The starting design was an 86-residue minibinder that lay against a helix-turn-helix protein from Chromatiaceae, gripping it mainly through the binder's second and fourth helices. All complexes described here were modelled, and their binding outcomes were predicted rather than measured.

Target sequence, possibly one domain of the protein: MEPEFASLTRRIGSRLRAERQRRGWSLSDLSARTADQLSKSRISNYEQGIRRMGLEAAHQIAAALETVSPAWLLMLEEYNPLTDDELRLIQGFRAMNEARQRQLLDMVEIPEQQDTSSEPVTTT

Starting binder sequence: PGLEEAMGFPDPDEVFDYLEEQLAKIPSPNDKVALLKKALKAIGDNPQKRRGALNMLLEAPEEAAGVDSKADPTEETYAALEKFAQ

Predicted complex (target, then binder):
Amino acid sequence: MEPEFASLTRRIGSRLRAERQRRGWSLSDLSARTADQLSKSRISNYEQGIRRMGLEAAHQIAAALETVSPAWLLMLEEYNPLTDDELRLIQGFRAMNEARQRQLLDMVEIPEQQDTSSEPVTTT
Amino acid sequence: PGLEEAMGFPDPDEVFDYLEEQLAKIPSPNDKVALLKKALKAIGDNPQKRRGALNMLLEAPEEAAGVDSKADPTEETYAALEKFAQ
């Protein structure tokens, strides 16, 4: 493994360990959540940067963690996590029919439209 | 390839693939431990390969670890495993 990618592999491992530990999970707990597809020893080797995490393992681990993508876990991108309010807005929007979605979009005017009203929007 | 030859693979990931494949064929926990001890002897002074094999040793019977297998391994854990594997 080339020196510059050894550092990347260790950083990926640190991300995995942090996500597992903040859930209070042991290595065995995470292994069980992958349906035992990844052993305790393999997970430990990933976390310590000893073994390179492949795409299949990243998918299996991300599925077990439930809140991160495989791409984020592999440090292939800086995921821009939504704030709690932003997530709530997106989930609510996607659950609305098209007419309600249009109403919401009209309320959340990009600066060129909402500037005509200084009053808070009251309930409808 | 045999064990000693496989422990010499340039890519540590291939060493771990080999060991996982061999360990899966062995039903007895004591025989798994025996294989890992032989592997550690054949690996020599390669720190990455040694750490990977020691992590596999943690899955062996708790007597083999001499440590709490429920806790995350520490450097003390690995030092104890090195002594056990000698």

On the binder, Asp11 in a loop and Asp13, Asp17 and Glu20 in helix 2 formed salt bridges with target Arg42, Arg51 and Arg52. Binder helix 4 ran past target Lys40, Ser41, Ser44, Asn45 and Ile50, while binder Asp72 reached target Arg20 and Gln21. Below, residues belong to the binder unless labelled as the target's.

The first variant was p.Phe16Lys/p.Gln48Phe. Phe16 had rested against target Ile50 and Arg51, and Gln48, in helix 4, had touched that isoleucine and hydrogen-bonded to its backbone. The pair was expected to hurt binding severely. No reliable docking emerged. Lysine may have been repelled by the arginines, and phenylalanine's side chain could not supply the hydrogen bond.

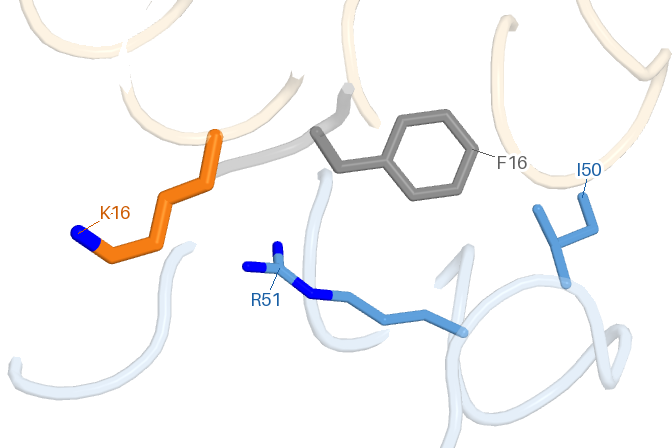
Overlay of p.Phe16Lys on the earlier pose near target Ile50 and Arg51, with the old side chain gray, the new orange and target residues blue. Each close-up shows one of several predicted models, with close polar atoms joined by dashes; the text counts only contacts that most of the models share.

In p.Asp11Ser/p.Asp17Gly/p.Glu20Lys, the replaced acids had paired with target Arg52, Arg51, and both Arg42 and Arg51, respectively. This too was expected to hurt greatly. The binder's position became uncertain, plausibly because three negative charges had gone and a positive one now faced the arginines.

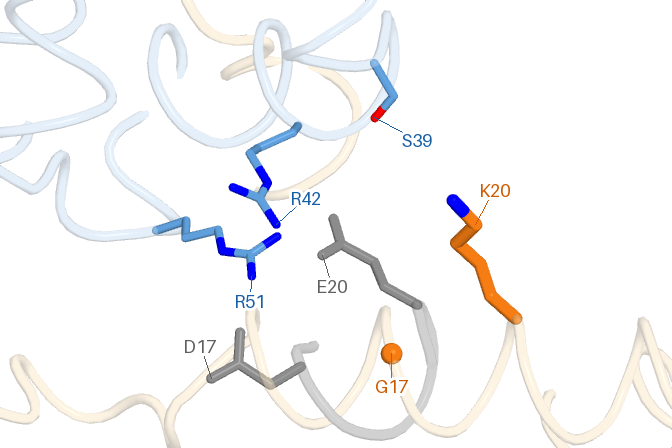
Overlay of p.Glu20Lys/p.Asp17Gly on the earlier pose, with target Ser39, Arg42 and Arg51.

Next came p.Ser69Asn/p.Ala85Leu. Ser69, in a loop, had only grazed target Lys40, and Ala85, in helix 5, had no lasting target contact. The variant was expected to help and became the best design so far. The backbone of Asn69 hydrogen-bonded to target Lys40, perhaps anchoring the loop, though Leu85 could have contributed without touching the target.

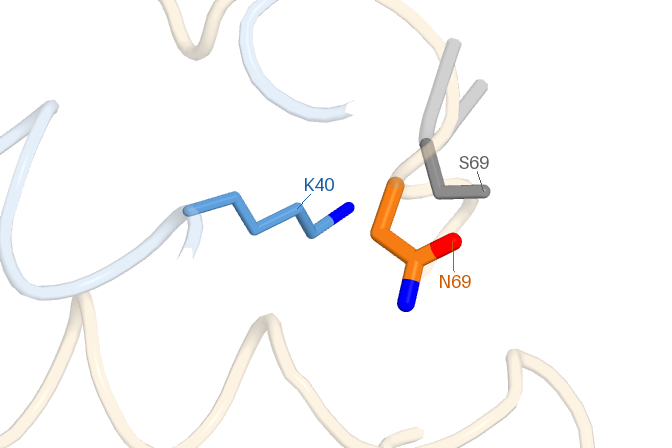
The p.Ser69Asn change beside target Lys40.

The variant p.Phe16Met/p.Glu59Asp altered the aromatic ring and a helix 4 glutamate that hydrogen-bonded around target Ser39, Lys40 and Ser41. It was expected to make little difference and was not kept. Asp59 preserved those bonds, and Met16 still lay against target Arg51, though no longer Ile50. Similar chemistry apparently sufficed.

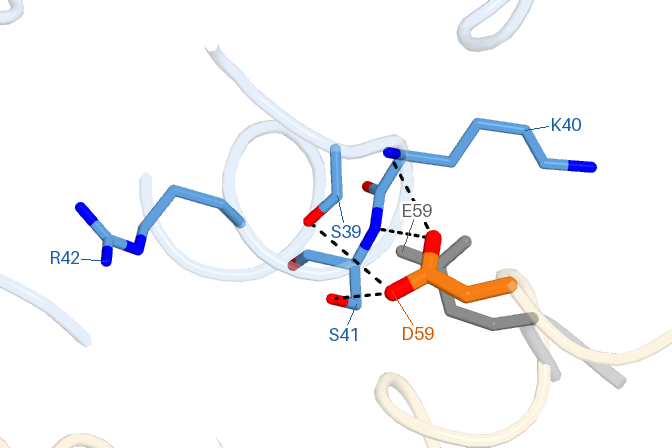
The p.Glu59Asp change with target Ser39, Lys40, Ser41 and Arg42.

With p.Arg51Gln/p.Asn69Gln, the changes fell on the new loop contact and on binder Arg51, in helix 4, which had touched target Ile50 and hydrogen-bonded to target Gln48. Together they were expected to hurt badly. Gln51 kept only the packing, and Gln69 scarcely reached target Lys40. Either lost hydrogen bond might have mattered.

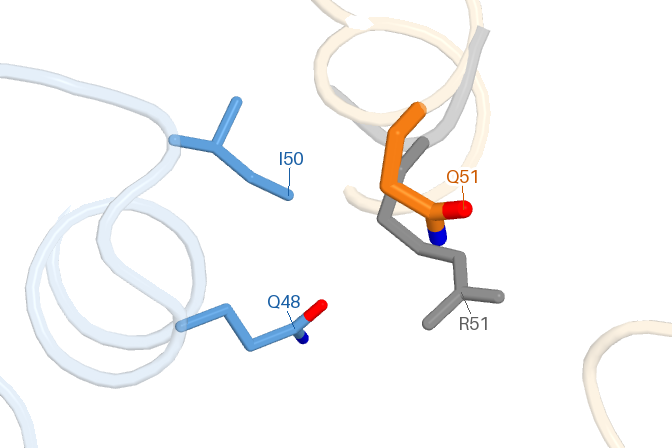
The p.Arg51Gln change near target Gln48 and Ile50.

In p.Asp13Asn/p.Glu20Ile, the original acids had between them bridged to target Arg42, Arg51 and Arg52. Their replacement was expected to hurt heavily. Again no dependable pose was found, suggesting that neutralizing part of the acidic patch was damaging even without an added positive charge.

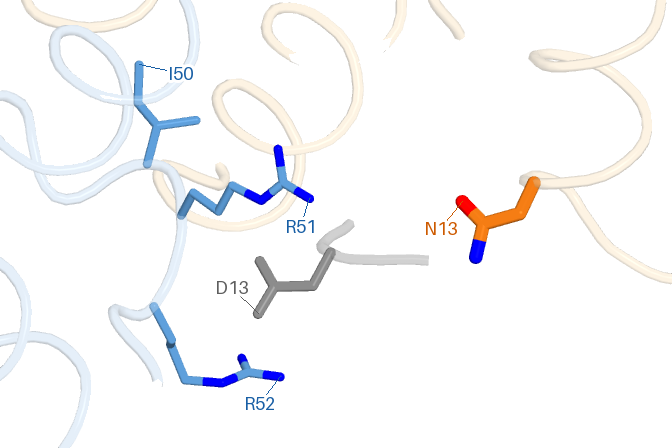
Overlay of p.Asp13Asn on the earlier pose, with target Ile50, Arg51 and Arg52.

The variant p.Glu14Ala/p.Leu35Phe/p.Glu63Ala changed residues in helices 2, 3 and 4 that had no steady contact with the target. It was expected to help, and all three changes were carried forward. The new residues also stayed clear of the target, but the backbone of Gly52 gained a hydrogen bond to target Asn45, while Arg51 lost its bond to target Gln48. Alanine favors helices, so a steadier fold was possible, but the contacts did not settle the cause.

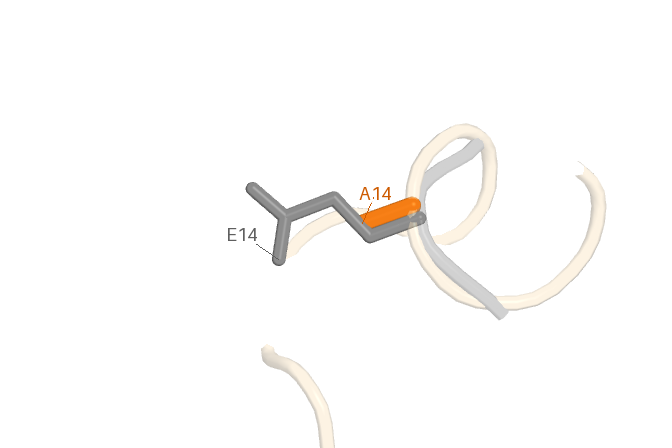
The p.Glu14Ala change, with no target residue near enough to be drawn.

Both residues replaced in p.Phe16Trp/p.Arg51Lys had leaned on target Ile50, with Phe16 also touching target Arg51. The combination was expected to hurt. Trp16 kept its packing and hydrogen-bonded to the backbone of target Ile50, and Lys51 still touched that residue, but binder Gln48 lost its hold there. The larger ring may have displaced it.

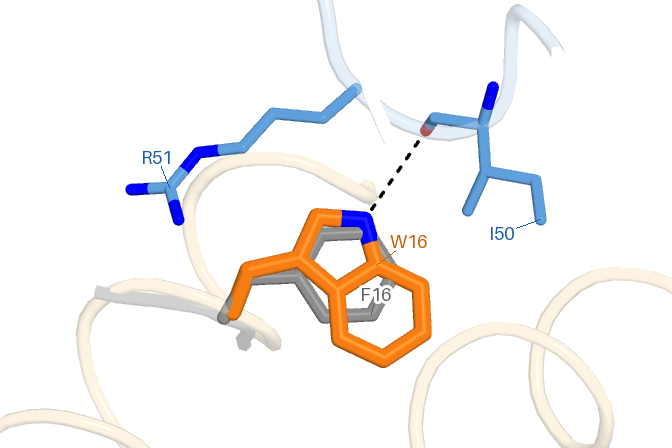
The p.Phe16Trp change against target Ile50 and Arg51.

In p.Arg51Lys/p.Pro73Ser, the same arginine was exchanged along with a loop proline that had brushed target Leu27, Ser44 and Gln48. This was expected to hurt considerably. Lys51 retained the packing, Ser73 no longer reached target Leu27, and Asp72 lay close to the like-charged target Glu47. Losing proline's rigidity may have let the loop shift, although lysine could have shared the blame.

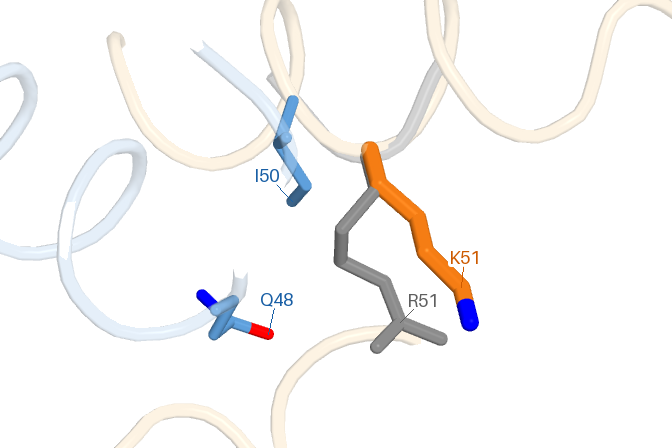
The p.Arg51Lys change near target Gln48 and Ile50.

The variant p.Gln48Glu/p.Asn69Gly replaced two hydrogen-bonding residues, partners of the target Ile50 backbone and target Lys40, respectively. It was expected to hurt. Glu48 still packed but lost its bond, and Gly69 merely skimmed target Ser28. Glutamate cannot donate a hydrogen bond to a backbone carbonyl as glutamine can, and glycine may have loosened the loop.

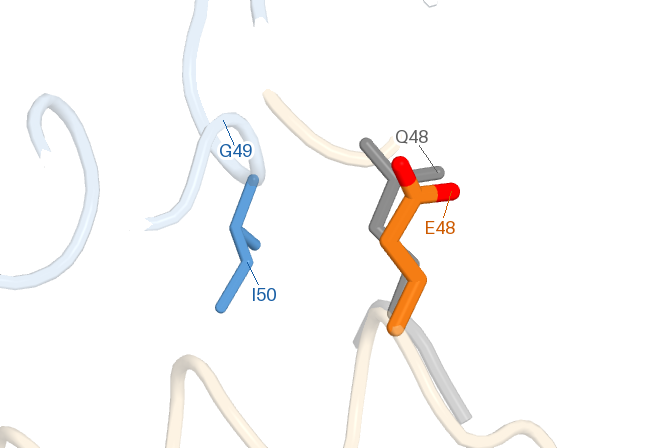
The p.Gln48Glu change beside target Gly49 and Ile50.

Then came p.Arg51Gln/p.Pro61Met. Arg51 at this point only packed against target Ile50, and Pro61, in helix 4, had no regular target contact. The pair was expected to help and became the best design so far. Gln51 added a hydrogen bond to target Gln48, Glu62 bridged to target Lys40, and Asp68 bonded to target Ser28. Met61 stayed off the target, but removing proline may have improved the helix. Since Gln51 had also appeared in a much poorer variant, it could not simply be given the credit.

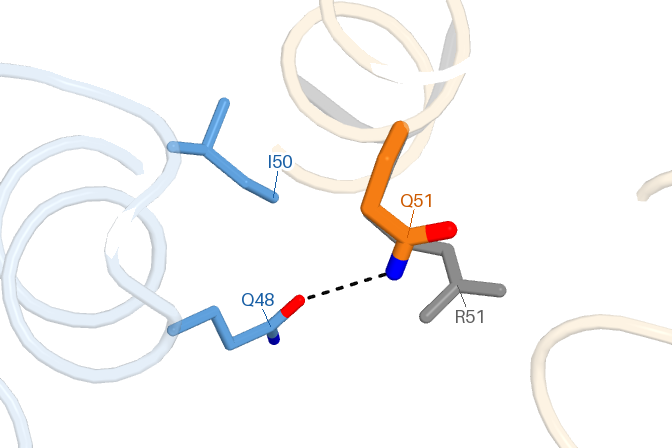
The p.Arg51Gln change with target Gln48 and Ile50.

In p.Asp13Glu/p.Glu59Gln, the aspartate had engaged both the side chain and backbone of target Arg52, and the glutamate had bonded to target Lys40 and Ser41. The variant was expected neither to help nor to hurt, and was set aside. Glu13 moved its salt bridge to target Arg51, while Gln59 kept the bonds to target Ser41. Hydrogen bonding seemed to matter more than charge at position 59.

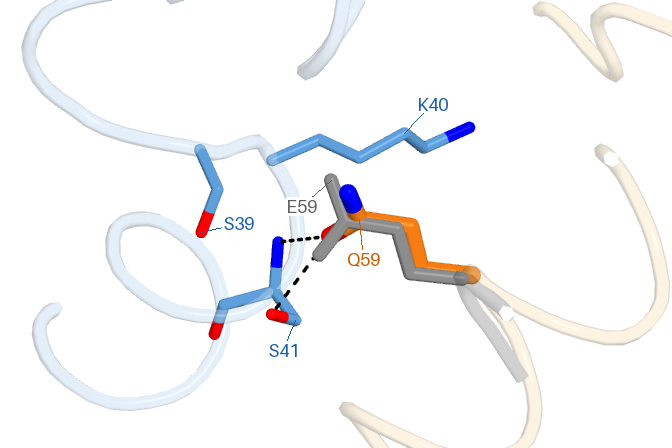
The p.Glu59Gln change with target Ser39, Lys40 and Ser41.

The variant p.Gly52Lys/p.Glu59Tyr changed that glutamate and the glycine whose backbone bonded to target Asn45. It was expected to hurt sharply. Lys52 bonded instead to the backbone of target Ile50, and Tyr59 spread across target Leu27, Lys40, Ser41 and Ser44, hydrogen-bonding only to the last. Asp11 and Asp13 lost their grip on target Arg52 in whole or in part, so the added bulk probably shifted the binder.

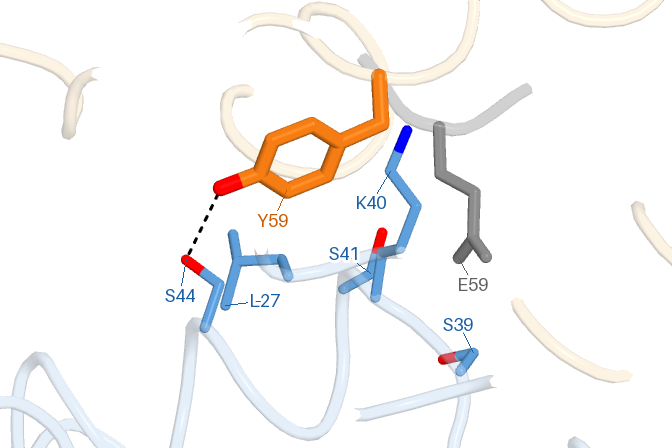
The p.Glu59Tyr change among target Leu27, Ser39, Lys40, Ser41 and Ser44.

With p.Asp13Glu/p.Gln51Met, the partner of target Arg52 was lengthened again, and the glutamine touching target Gln48 and Ile50 became nonpolar. The expected binding was essentially unchanged, and neither change was kept. Glu13 again bridged to target Arg51, and Met51 packed on target Ile50 without a hydrogen bond, suggesting that this bond was dispensable.

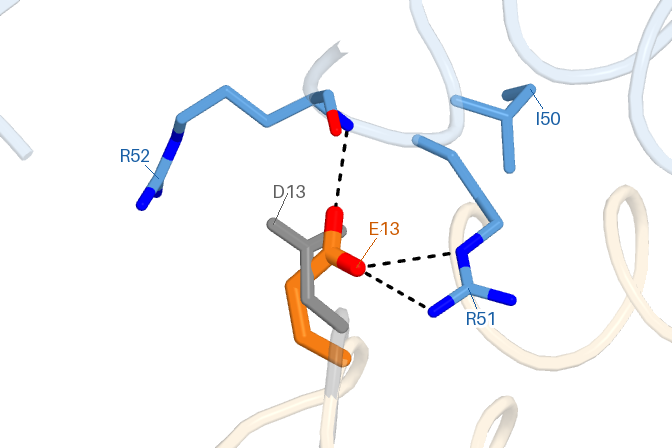
The p.Asp13Glu change near target Ile50, Arg51 and Arg52.

In p.Gln51Arg/p.Phe84Tyr, that glutamine reverted to arginine, and a helix 5 phenylalanine with no steady target contact gained a hydroxyl. No real change in binding was expected, so the best design so far stood. Arg51 made the same contacts as glutamine, and Tyr84 stayed off the target. This hinted that the earlier gain owed more to p.Pro61Met.

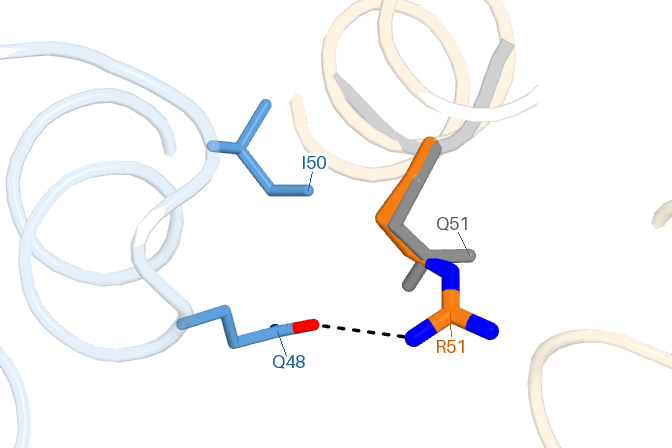
The p.Gln51Arg change beside target Gln48 and Ile50.

The variant p.Asp13Ala/p.Glu59Trp replaced the acids that held target Arg52 and target Lys40 and Ser41. It was expected to hurt a great deal. Ala13 hardly reached target Arg51, and Trp59 lay against target Leu27, Lys40 and Ser41 without hydrogen bonds. Gly52 also lost its bond to target Asn45. Nonpolar packing apparently could not replace the polar contacts.

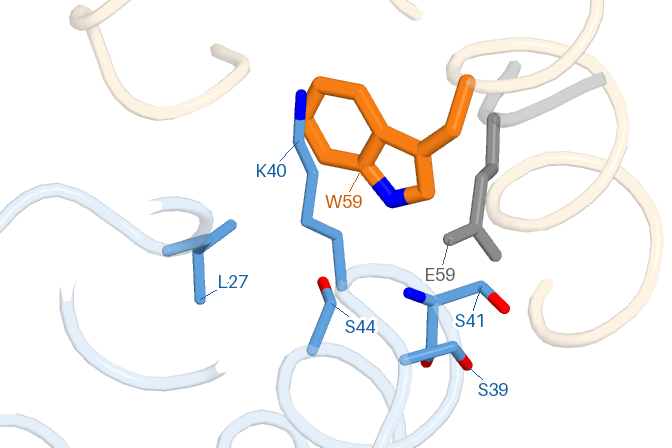
The p.Glu59Trp change among target Leu27, Ser39, Lys40, Ser41 and Ser44.

In p.Phe16Gln/p.Asp72Met, the phenylalanine had covered target Ile50 and Arg51, and the aspartate had made a salt bridge to target Arg20 and a hydrogen bond to target Gln21. The pair was expected to hurt. Gln16 hydrogen-bonded to target Asn45 and the target Ile50 backbone, while Met72 only rested on target Arg17. The new bonds probably did not repay the lost packing and salt bridge.

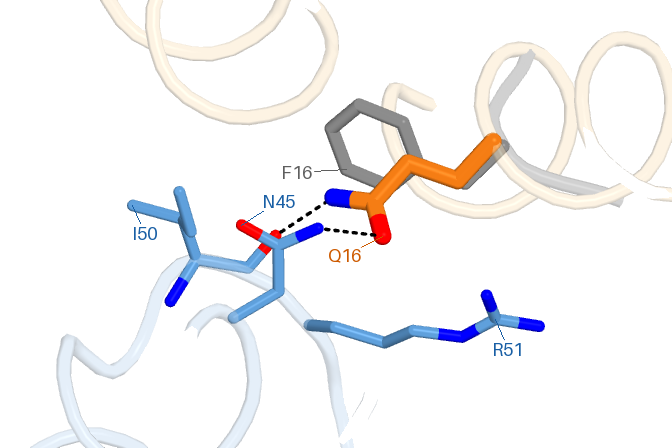
The p.Phe16Gln change with target Asn45, Ile50 and Arg51.

The variant p.Asp17Asn/p.Glu59Arg replaced an acid paired with target Arg51 and the one bonded to target Lys40 and Ser41. It was expected to hurt markedly. Asn17 kept only a hydrogen bond, Arg59 placed a positive charge beside target Lys40, and Lys70 lost its links to target Ser28 and Asp29. Weaker attraction and new repulsion likely combined.

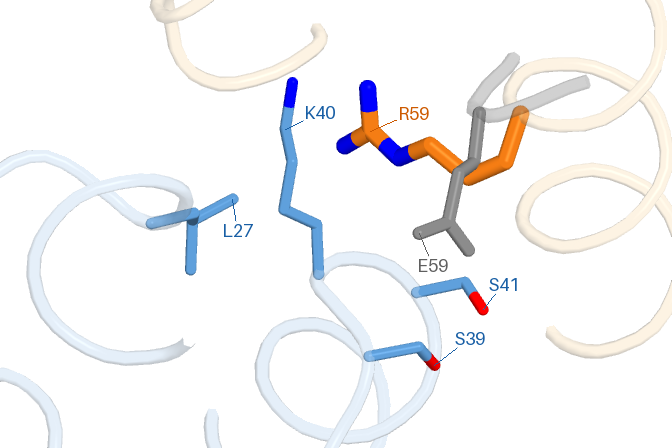
The p.Glu59Arg change near target Leu27, Ser39, Lys40 and Ser41.

The best design overall therefore carried p.Glu14Ala/p.Leu35Phe/p.Arg51Gln/p.Pro61Met/p.Glu63Ala/p.Ser69Asn/p.Ala85Leu. It had a confidently modelled interface and was expected to bind far better than the starting design.

Final binder sequence: PGLEEAMGFPDPDAVFDYLEEQLAKIPSPNDKVAFLKKALKAIGDNPQKRQGALNMLLEAMEAAAGVDNKADPTEETYAALEKFLQ

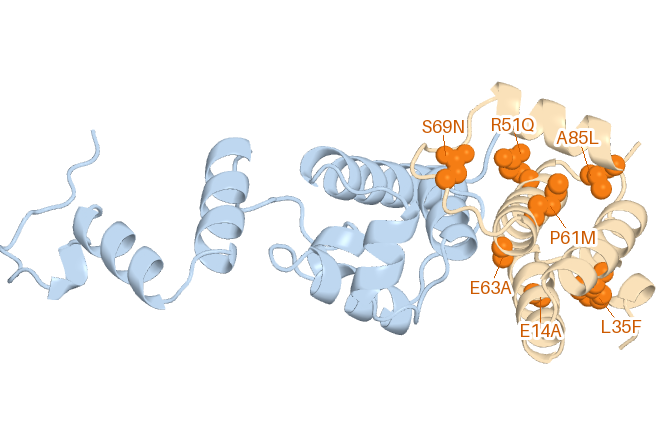
The whole final complex, with the target pale blue, the binder pale orange and side chains that differ from the start as orange spheres.

Because changes were always tested together, single positions could be judged only by inference. The predictions favored acids at binder positions 11, 13, 17 and 20, facing target Arg42, Arg51 and Arg52. Around target Ile50, they favored phenylalanine at 16, with methionine tolerated, glutamine at 48, and glutamine, arginine or methionine at 51. Along helix 4, the preferred arrangement had Gly52 and Asn55 meeting target Asn45, and glutamate, aspartate or glutamine at 59 bonding to target Ser41. Glu62 and Asp68 paired with target Lys40, Lys70 with target Asp29, and Asp72 with target Arg20, in a stretch where variants keeping Asn69 and Pro73 fared best. The predictions disfavored neutralizing the acidic patch, placing positive charge at 16, 20 or 59, lysine at 51, and bulk at 52 or 59. Every predicted gain kept the central charged contacts and included changes away from the interface.